User: The target is a DUF7673 domain-containing protein from Pseudomonadota.

Target sequence: MATRAREREQRLQRLPEIRLEGEAALRRLLPIAQRDTGQSGVIARFLLNMYNGDRFPFDLTDLRRLDYDVFDDCMAVLKMDFQPEKEVHRYFQNGGAIWEQLAQDWNFKDFGNQGWR

Starting nanobody, with both chains numbered sequentially: QVQLQESGGGLVQAGGSLRLSCAGSGRTFIVRQNAWFRQAPGKEREFVSSIYVNNGHTVYRDSVKGRFTIARDNAANAVYLQMNSLKPEDTAVYYCAARDQYTRRPYWGQGTQVTVSS

Folding the sequences together gives this model.
């Protein structure tokens, strides 16, 4: 249908803006995840899930615990990652090390081997 | 359609080394993760090592850490297991495995025998 083609064109036209907003949101979220606040654990789990969902599963209902602006930032990151240019950790110099340190700091259980069972 | 084939197994004396290879053939899929498992007679299949394609993150069973190295050649769509300082307890059939990026479904090779003599 012509409506589907128009929707795709509109999404493509907005793609640079979506990517700019998503990267900015990602840069706001990471420092919060690296602190020990009431929301930091949810944000850390979210960012680690975006990095590797096998190792770090995420319960979507945990998003209900976020302040509005933090929730909106998570949505902006998801919107960007729907059509990614690169993995979330690659927006940061040494991003792999940063995300692995985040995983160590929070000591979340790593489920990476369970997909083989 | 997807076929994984291990090679490089054999008989080796304790302290020796072997390098296992695994190559895929048939329909191409985007690999999320490769792994090596092993199974000794009468025992359950056990995890040895894995590697994630997107960032090269590796995991090792504690008993092989420092002795075994997993590596992946993305261009060749191949995965390797370098096994050094082999011990009799490493004797097993070694299986290559791959998980599809999107379905996360595992595919398994037929296995290659590794025998480490005292």
């Amino acid at each position: 249908m012509a409506t589907r083609a128009r929707e795709r064109e509109q999404r493509l036209q907005r793609l640079p803006e979506i990517r700019l907003e998503g990267e900015a949101a990602l840069r706001r979220l990471l420092p919060i995840a690296q602190r020990d606040t009431g929301q930091s654990g949810v944000i850390a789990r979210f960012l680690l899930n975006m990095y590797n969902g096998d190792r770090f599963p995420f319960d979507l209902t945990d998003l209900r615990r976020l302040d509005y602006d933090v929730f909106d930032d998570c949505m902006a990151v998801l919107k960007m990652d729907f059509q990614p240019e690169k993995e979330v950790h690659r927006y940061f110099q040494n991003g792999g090390a940063i995300w692995e340190q985040l995983a160590q700091d929070w000591n979340f259980k790593d489920f990476g081997n369970q997909g083989w069972r | 359609q997807v076929q994984l084939q291990e090679s490089g197994g054999g008989l080796v004396q304790a302290g020796g080394s072997l390098r296992l290879s695994c190559a895929g053939s048939g329909r191409t899929f985007i690999v999320r993760q490769n792994a090596w498992f092993r199974q000794a007679p009468g025992k359950e299949r056990e995890f040895v090592s894995s590697i994630y394609v997107n960032n090269g993150h590796t995991v090792y069973r504690d008993s092989v850490k420092g002795r075994f190295t997993i590596a992946r050649d993305n261009a060749a769509n191949a995965v390797y297991l370098q096994m050094n300082s082999l011990k009799p307890e490493d004797t097993a059939v070694y299986y290559c495995a791959a998980r599809d990026q999107y379905t996360r479904r595992p595919y398994w090779g037929q296995g290659t025998q590794v025998t480490v003599s005292s």

All structures and outcomes here are computed predictions, untested by experiment.

Where does a variant with isoleucine in place of Asn54 and tyrosine in place of His57, both in the binder's CDR2, stand against the starting design?

Advisor: The start has no reliable placement on the target, so neither original residue has identifiable partners. The variant falls behind it in predicted binding. Its placement is also uncertain, leaving no contacts to explain why.

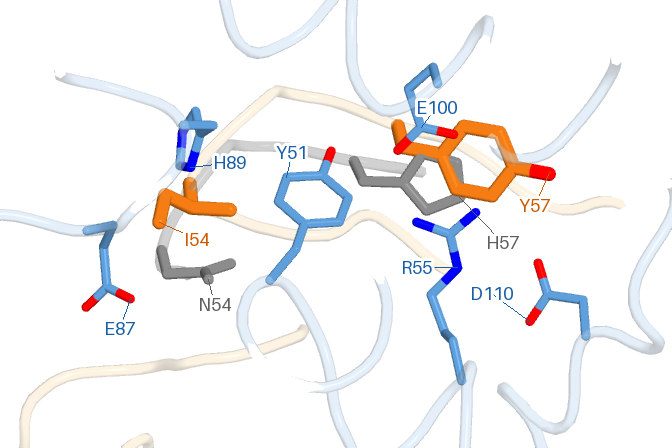
Isoleucine in place of Asn54 and tyrosine in place of His57 near the target's Tyr51, Arg55 and Glu87, with old side chains gray, new ones orange and target residues blue. The close-ups each come from a single predicted structure, whose polar contacts are dashed; the description keeps to bonds found in a majority of the models.

User: True or false: leucine in place of the binder's Arg99, in CDR3 and without known partners, weakens predicted binding.

Advisor: True, it is predicted to weaken. The mutation removes a positive charge, but without a dependable pose its role is unclear.

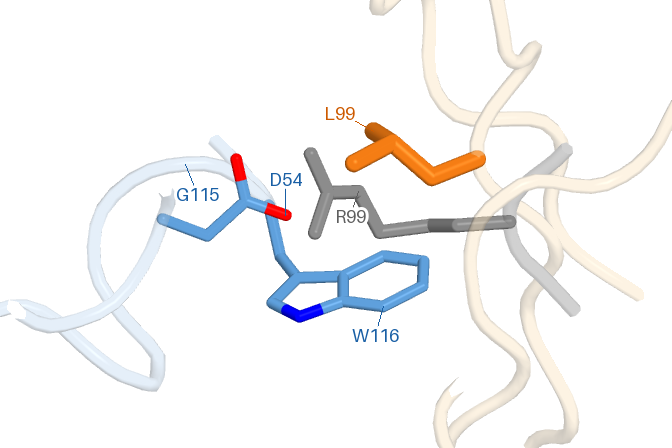
Leucine in place of Arg99, with the target's Asp54, Gly115 and Trp116.

User: Hypothetically, would lysine in place of the binder's Tyr52, in CDR2 and also without assigned contacts, make binding worse or better?

Advisor: Worse, as modelled. An aromatic ring gives way to a flexible, charged chain, and the binder still finds no clear site.

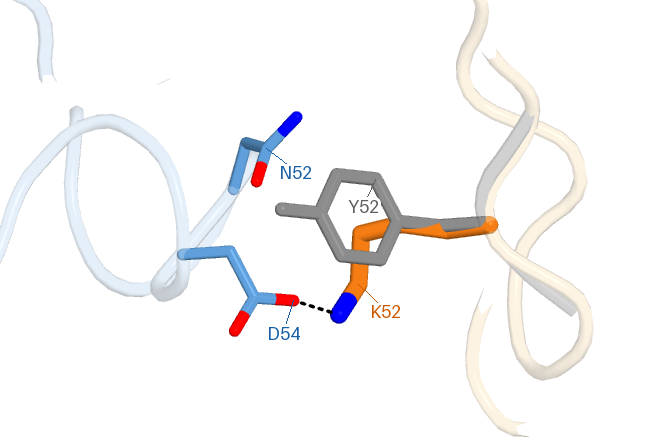
Lysine in place of Tyr52 near the target's Asn52 and Asp54, with the old binder overlaid on the new pose.

User: True or false: threonine in place of the binder's Ala98, a CDR3 residue with no established contacts, strengthens binding.

Advisor: False; predicted binding gets weaker. Threonine is bulkier and branched, but the docking is too uncertain to blame crowding.

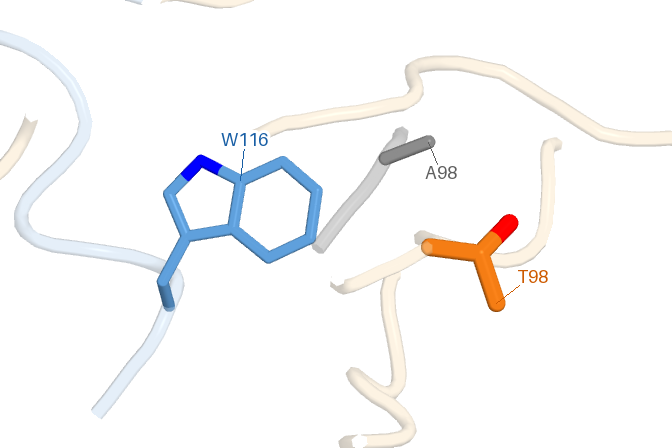
Threonine in place of Ala98, with the target's Trp116.

User: True or false: proline in place of that same Ala98 changes binding very little.

Advisor: False; computed binding deteriorates. Proline constrains the backbone, which might disturb the base of CDR3, though no trustworthy pose supports that idea.

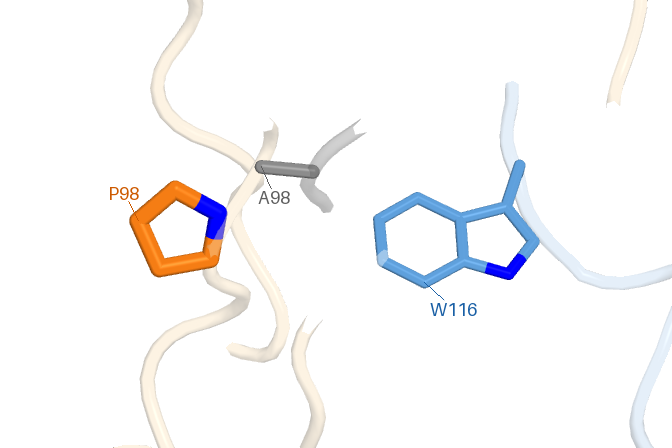
Proline in place of Ala98, with the target's Trp116.

User: Where does the binder stand with glycine in place of Ala98 and valine in place of Asn34, a CDR1 residue likewise without known partners?

Advisor: Behind the start in predicted binding. The pose stays unresolved and the mutations' effects cannot be separated. The starting design remains the current lead.

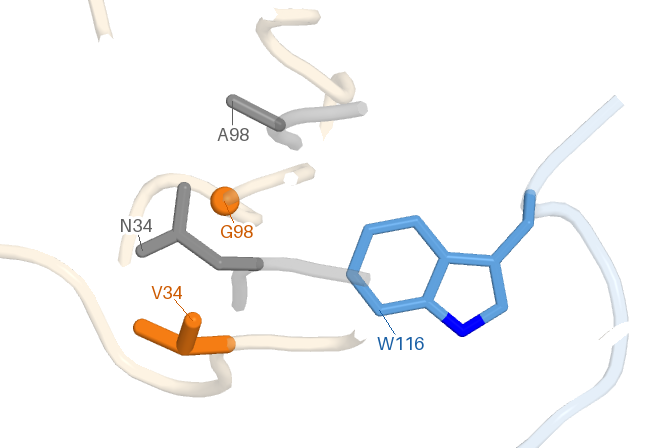
Glycine in place of Ala98 and valine in place of Asn34, with the target's Trp116.

User: True or false: tyrosine in place of the binder's Arg32, in CDR1 and with no defined contacts, makes a weaker binder.

Advisor: False, it is predicted to bind more strongly, and it becomes the current lead. The binder now docks convincingly. Tyr32 lies against the target's Asp54 and hydrogen bonds to that residue's backbone and to the target's Asn52. A rigid ring with a polar tip probably suits this loop better than flexible arginine does.

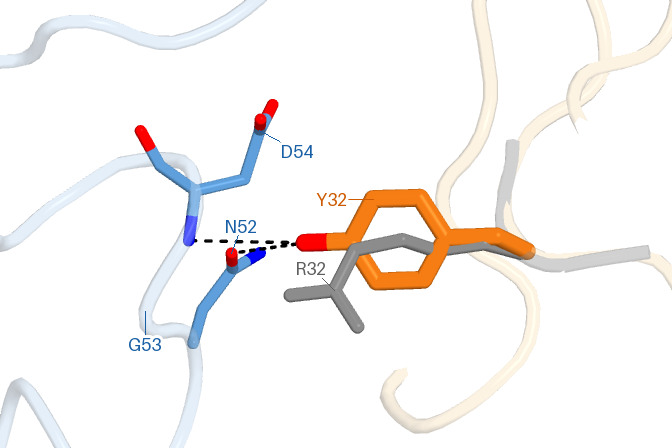
Tyrosine in place of Arg32, with the target's Asn52, Gly53 and Asp54.

User: The binder's Arg104, in CDR3, now forms a salt bridge with the target's Asp54. Would lysine in place of Arg104 make binding worse or better?

Advisor: Neither, according to the prediction. Lysine keeps the charge but holds no lasting contact, which suggests this bridge contributes little. Arg104 stays.

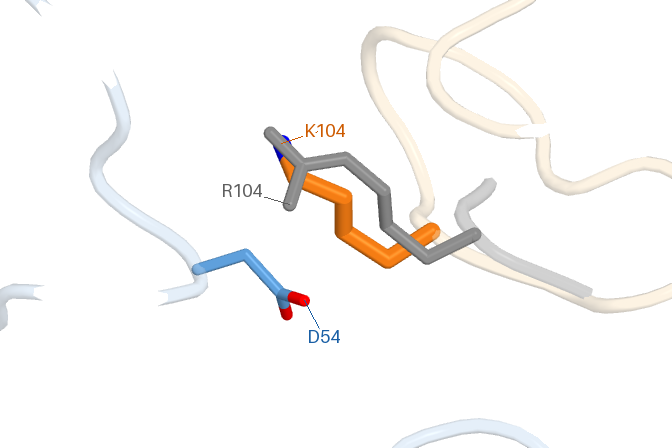
Lysine in place of Arg104, with the target's Asp54.

User: The binder's Tyr52 rests against the target's Asn52, Asp54 and Arg55, hydrogen bonding to Asp54 and the Asn113 backbone. The binder's Arg99 forms a salt bridge with the target's Asp54 and lies along Gly115 and Trp116. True or false: arginine in place of Tyr52, together with leucine in place of Arg99, strengthens binding.

Advisor: False; predicted binding gets much weaker, and the defined pose is lost. Both original residues link the target's Asp54 loop to its C-terminal tail, so losing either could be costly, but this variant cannot apportion the damage.

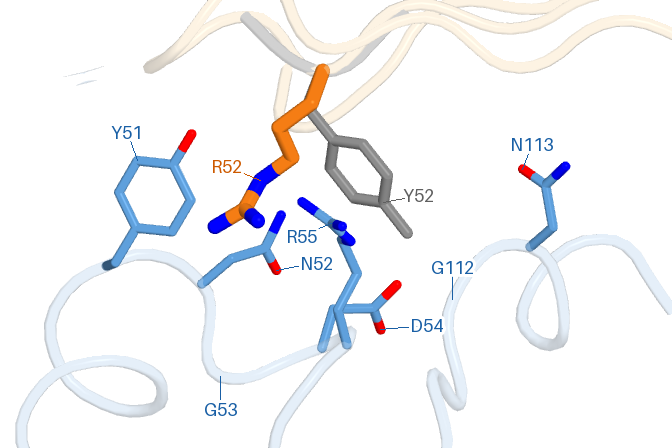
Arginine in place of Tyr52, overlaid on the earlier design's pose, with the target's Asn52, Asp54, Arg55 and Asn113.

User: The binder's Asn55, in CDR2, sits against the target's Tyr51. True or false: aspartate in place of Asn55 changes the current lead's binding very little.

Advisor: False; modelled binding improves, and the mutation is carried forward. Asp55 keeps the Tyr51 contact and adds a hydrogen bond to the target's Asn52 and a salt bridge with the target's Arg55. These gains apparently outweigh repulsion from the target's nearby Glu100.

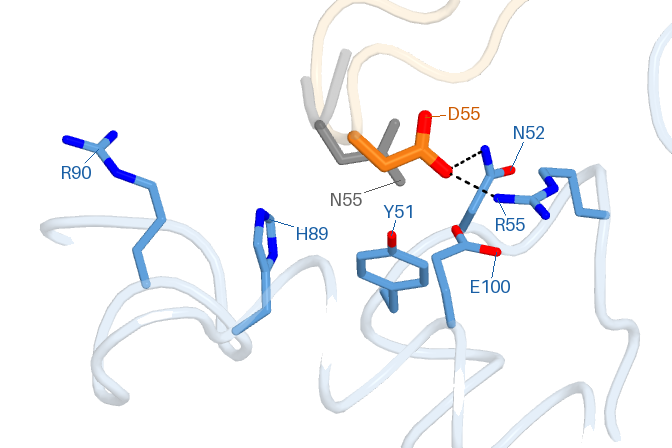
Aspartate in place of Asn55, with the target's Tyr51, Asn52, Arg55 and Glu100.

User: The binder's Val59, in CDR2, touches the target's Asn113. Where does threonine in place of Val59 stand relative to the current lead?

Advisor: Ahead in predicted binding, so it joins the lead. Threonine has nearly valine's shape, but its hydroxyl hydrogen bonds to Asn113, probably making it a better partner for that polar residue.

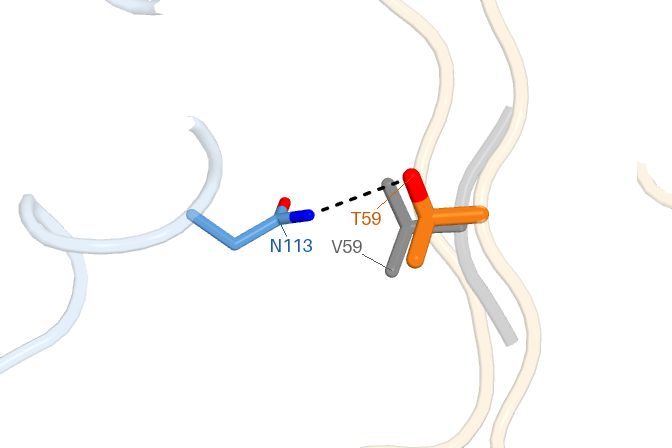
Threonine in place of Val59, with the target's Asn113.

User: In the binder's CDR2, Val53 has no persistent contact, while Asn54 hydrogen bonds to the backbone of the target's Tyr51. True or false: serine in place of Val53, with methionine in place of Asn54, weakens binding.

Advisor: False, predicted binding becomes stronger, and both mutations are kept. Ser53 also makes no regular contact, while Met54 trades the hydrogen bond for packing against the target's Asn52 and Glu87. Its longer reach may help, but serine could also affect the loop's shape, so neither earns the credit alone.

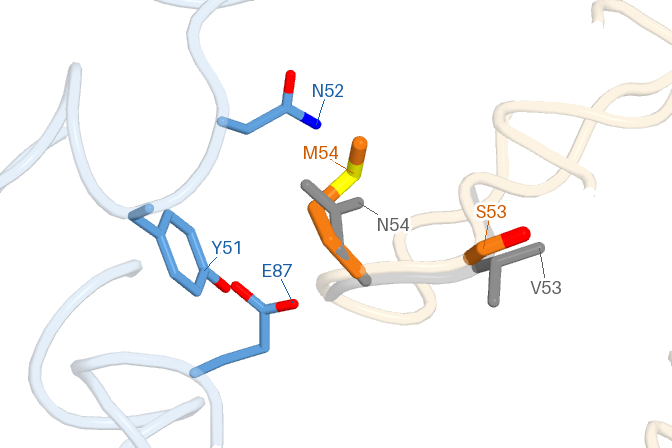
Methionine in place of Asn54 and serine in place of Val53, with the target's Tyr51, Asn52 and Glu87.

User: The binder's Tyr52 still contacts the target's Asp54, Arg55 and Asn113 backbone, and the binder's Ala98 grazes the target's Trp116. Would threonine in place of Tyr52, plus phenylalanine in place of Ala98, make binding worse or better?

Advisor: Far worse, as predicted, with no reliable docking left. Threonine is probably too short to replace tyrosine's contacts, and phenylalanine may crowd Trp116. Either or both could be responsible.

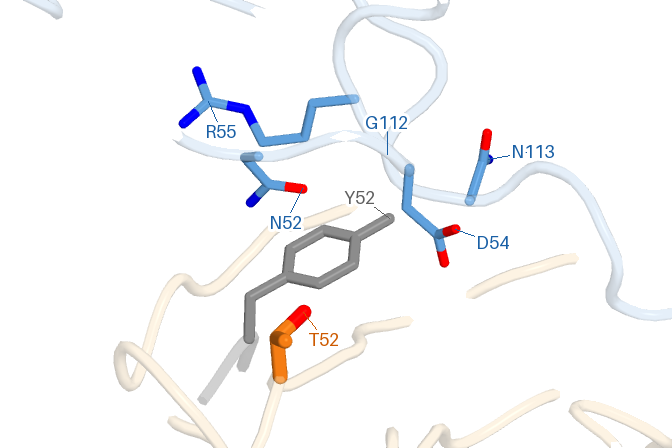
Threonine in place of Tyr52, with the target's Asp54, Arg55 and Asn113.

User: The binder's Gln101, in CDR3, has no consistent target partner. True or false: serine in place of Gln101 strengthens binding.

Advisor: False; computed binding is essentially unchanged. Serine also stays clear of the target, so shortening this side chain seems to matter little. Gln101 is retained.

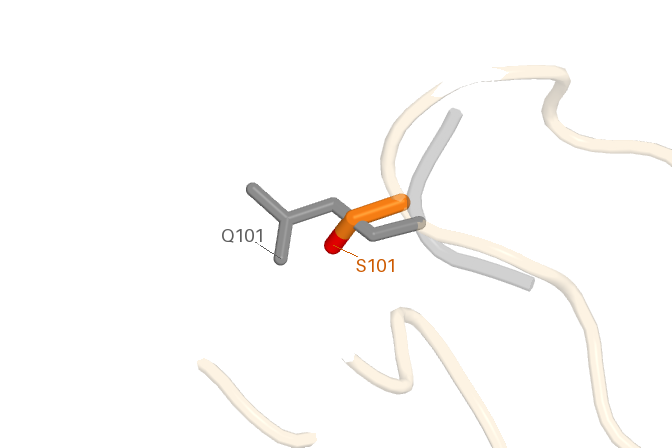
Serine in place of Gln101, with no target residue close enough to draw.

User: The binder's Ile30, in CDR1, also lacks a stable contact. True or false: proline in place of Ile30 changes binding very little.

Advisor: True, in the prediction. Proline gains no contact, and the loop apparently tolerates its stiffness. The current lead keeps Ile30.

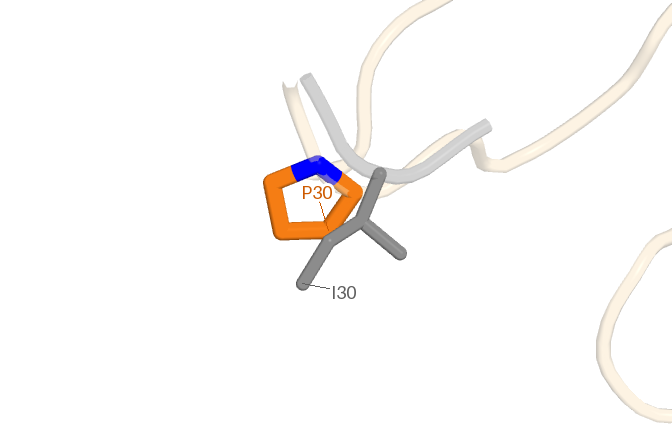
Proline in place of Ile30, with no target residue near enough to show.

User: In the current lead, the binder's Arg104 only brushes the target's Asp54 and Gly115. Where does lysine in place of Arg104 stand in this setting?

Advisor: Level with the lead in predicted binding, and it is not adopted. Lysine again finds no lasting partner, consistent with a peripheral position.

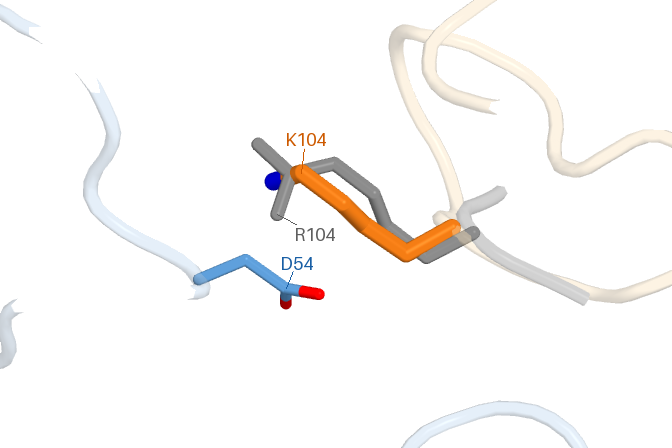
Lysine in place of Arg104 in the current lead, with the target's Asp54.

User: The binder's Thr59 hydrogen bonds to the target's Asn113. True or false: valine in place of Thr59 makes a weaker binder.

Advisor: True, it is predicted to be weaker. Valine still touches Asn113 but cannot form that bond. This reversal supports the hydroxyl as the source of the earlier gain, and Thr59 stays.

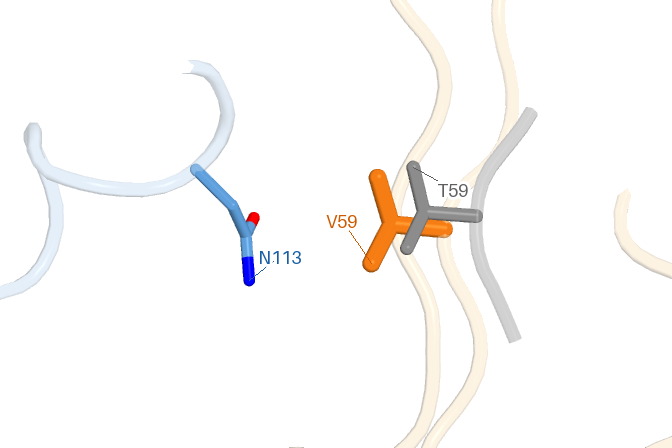
Valine in place of Thr59, with the target's Asn113.

User: The binder's Ala35, at the end of CDR1, nestles against the target's Trp116. Would aspartate in place of Ala35 make binding worse or better?

Advisor: Much worse, as modelled, and the binder loses its settled position. A larger, charged side chain probably fits poorly in the largely nonpolar pocket holding the tryptophan.

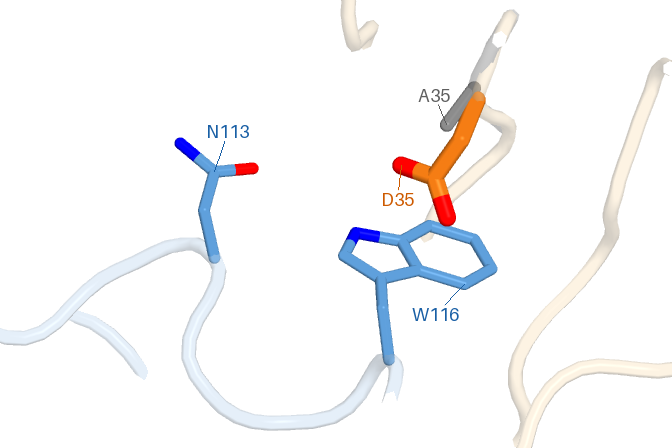
Aspartate in place of Ala35, overlaid on the earlier design's pose, with the target's Asn113 and Trp116.

User: The binder's Tyr52 lies against the target's Asp54 and Arg55 and hydrogen bonds to Asp54 and the Asn113 backbone. True or false: leucine in place of Tyr52, on its own, strengthens binding.

Advisor: False; predicted binding gets far weaker, and the pose becomes unreliable. With nothing else changed, the loss traces to this position. Leucine lacks both the flat ring and the hydroxyl, a combination that the lysine, arginine and threonine tried here also lack, so tyrosine probably supplies shape and hydrogen bonding together.

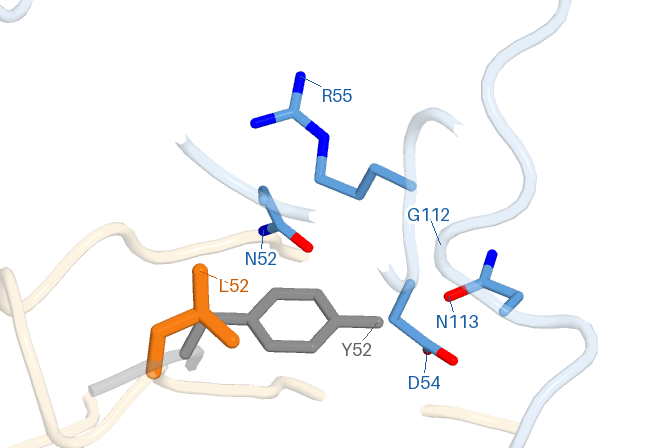
Leucine in place of Tyr52, with the target's Asp54, Arg55 and Asn113.

User: Which design is best overall?

Advisor: The current lead, carrying Tyr32, Ser53, Met54, Asp55 and Thr59. It has a well-defined modelled interface and is predicted to bind far better than the start.

Final sequence: QVQLQESGGGLVQAGGSLRLSCAGSGRTFIVYQNAWFRQAPGKEREFVSSIYSMDGHTTYRDSVKGRFTIARDNAANAVYLQMNSLKPEDTAVYYCAARDQYTRRPYWGQGTQVTVSS

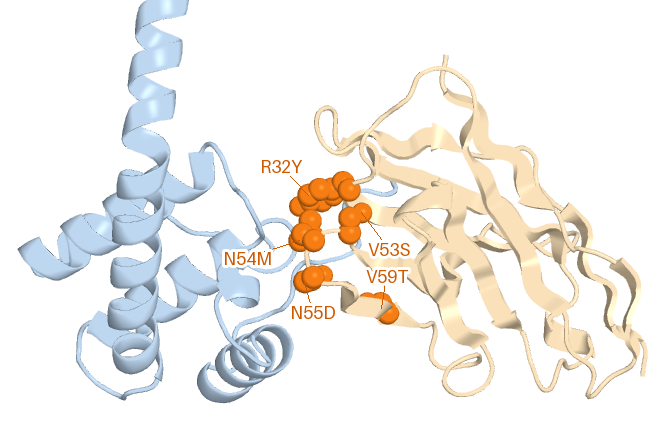
The whole final complex, with the target pale blue, the binder pale orange and side chains that differ from the start as orange spheres.

User: What does this target want from a binder?

Advisor: The predictions favor gripping two regions together. At the target's stretch from Tyr51 to Arg55, they favor tyrosines at binder positions 32 and 52 against the target's Asp54, arginine at 99 to pair with that charge, and aspartate at 55 to pair with the target's Arg55, which the binder's His57 also hydrogen bonds to. Methionine at 54 is favored as a pair with serine at 53.

In the target's tail, Asn113 takes hydrogen bonds from the binder's Gln33, Ser50, Tyr52 and Thr59, with threonine preferred over valine at 59. The target's Trp116 is cradled by the binder's Gln33, Ala35, Phe37, Ala97, Arg99 and Pro106, though most of these were never varied.

The predictions argue against replacing the binder's Tyr52 or putting an acidic side chain at 35. They also discourage changing Ala98 or Arg99, though that evidence comes from uncertain poses and paired mutations. Binder positions 30, 101 and 104 tolerate the substitutions tried but gain nothing from them.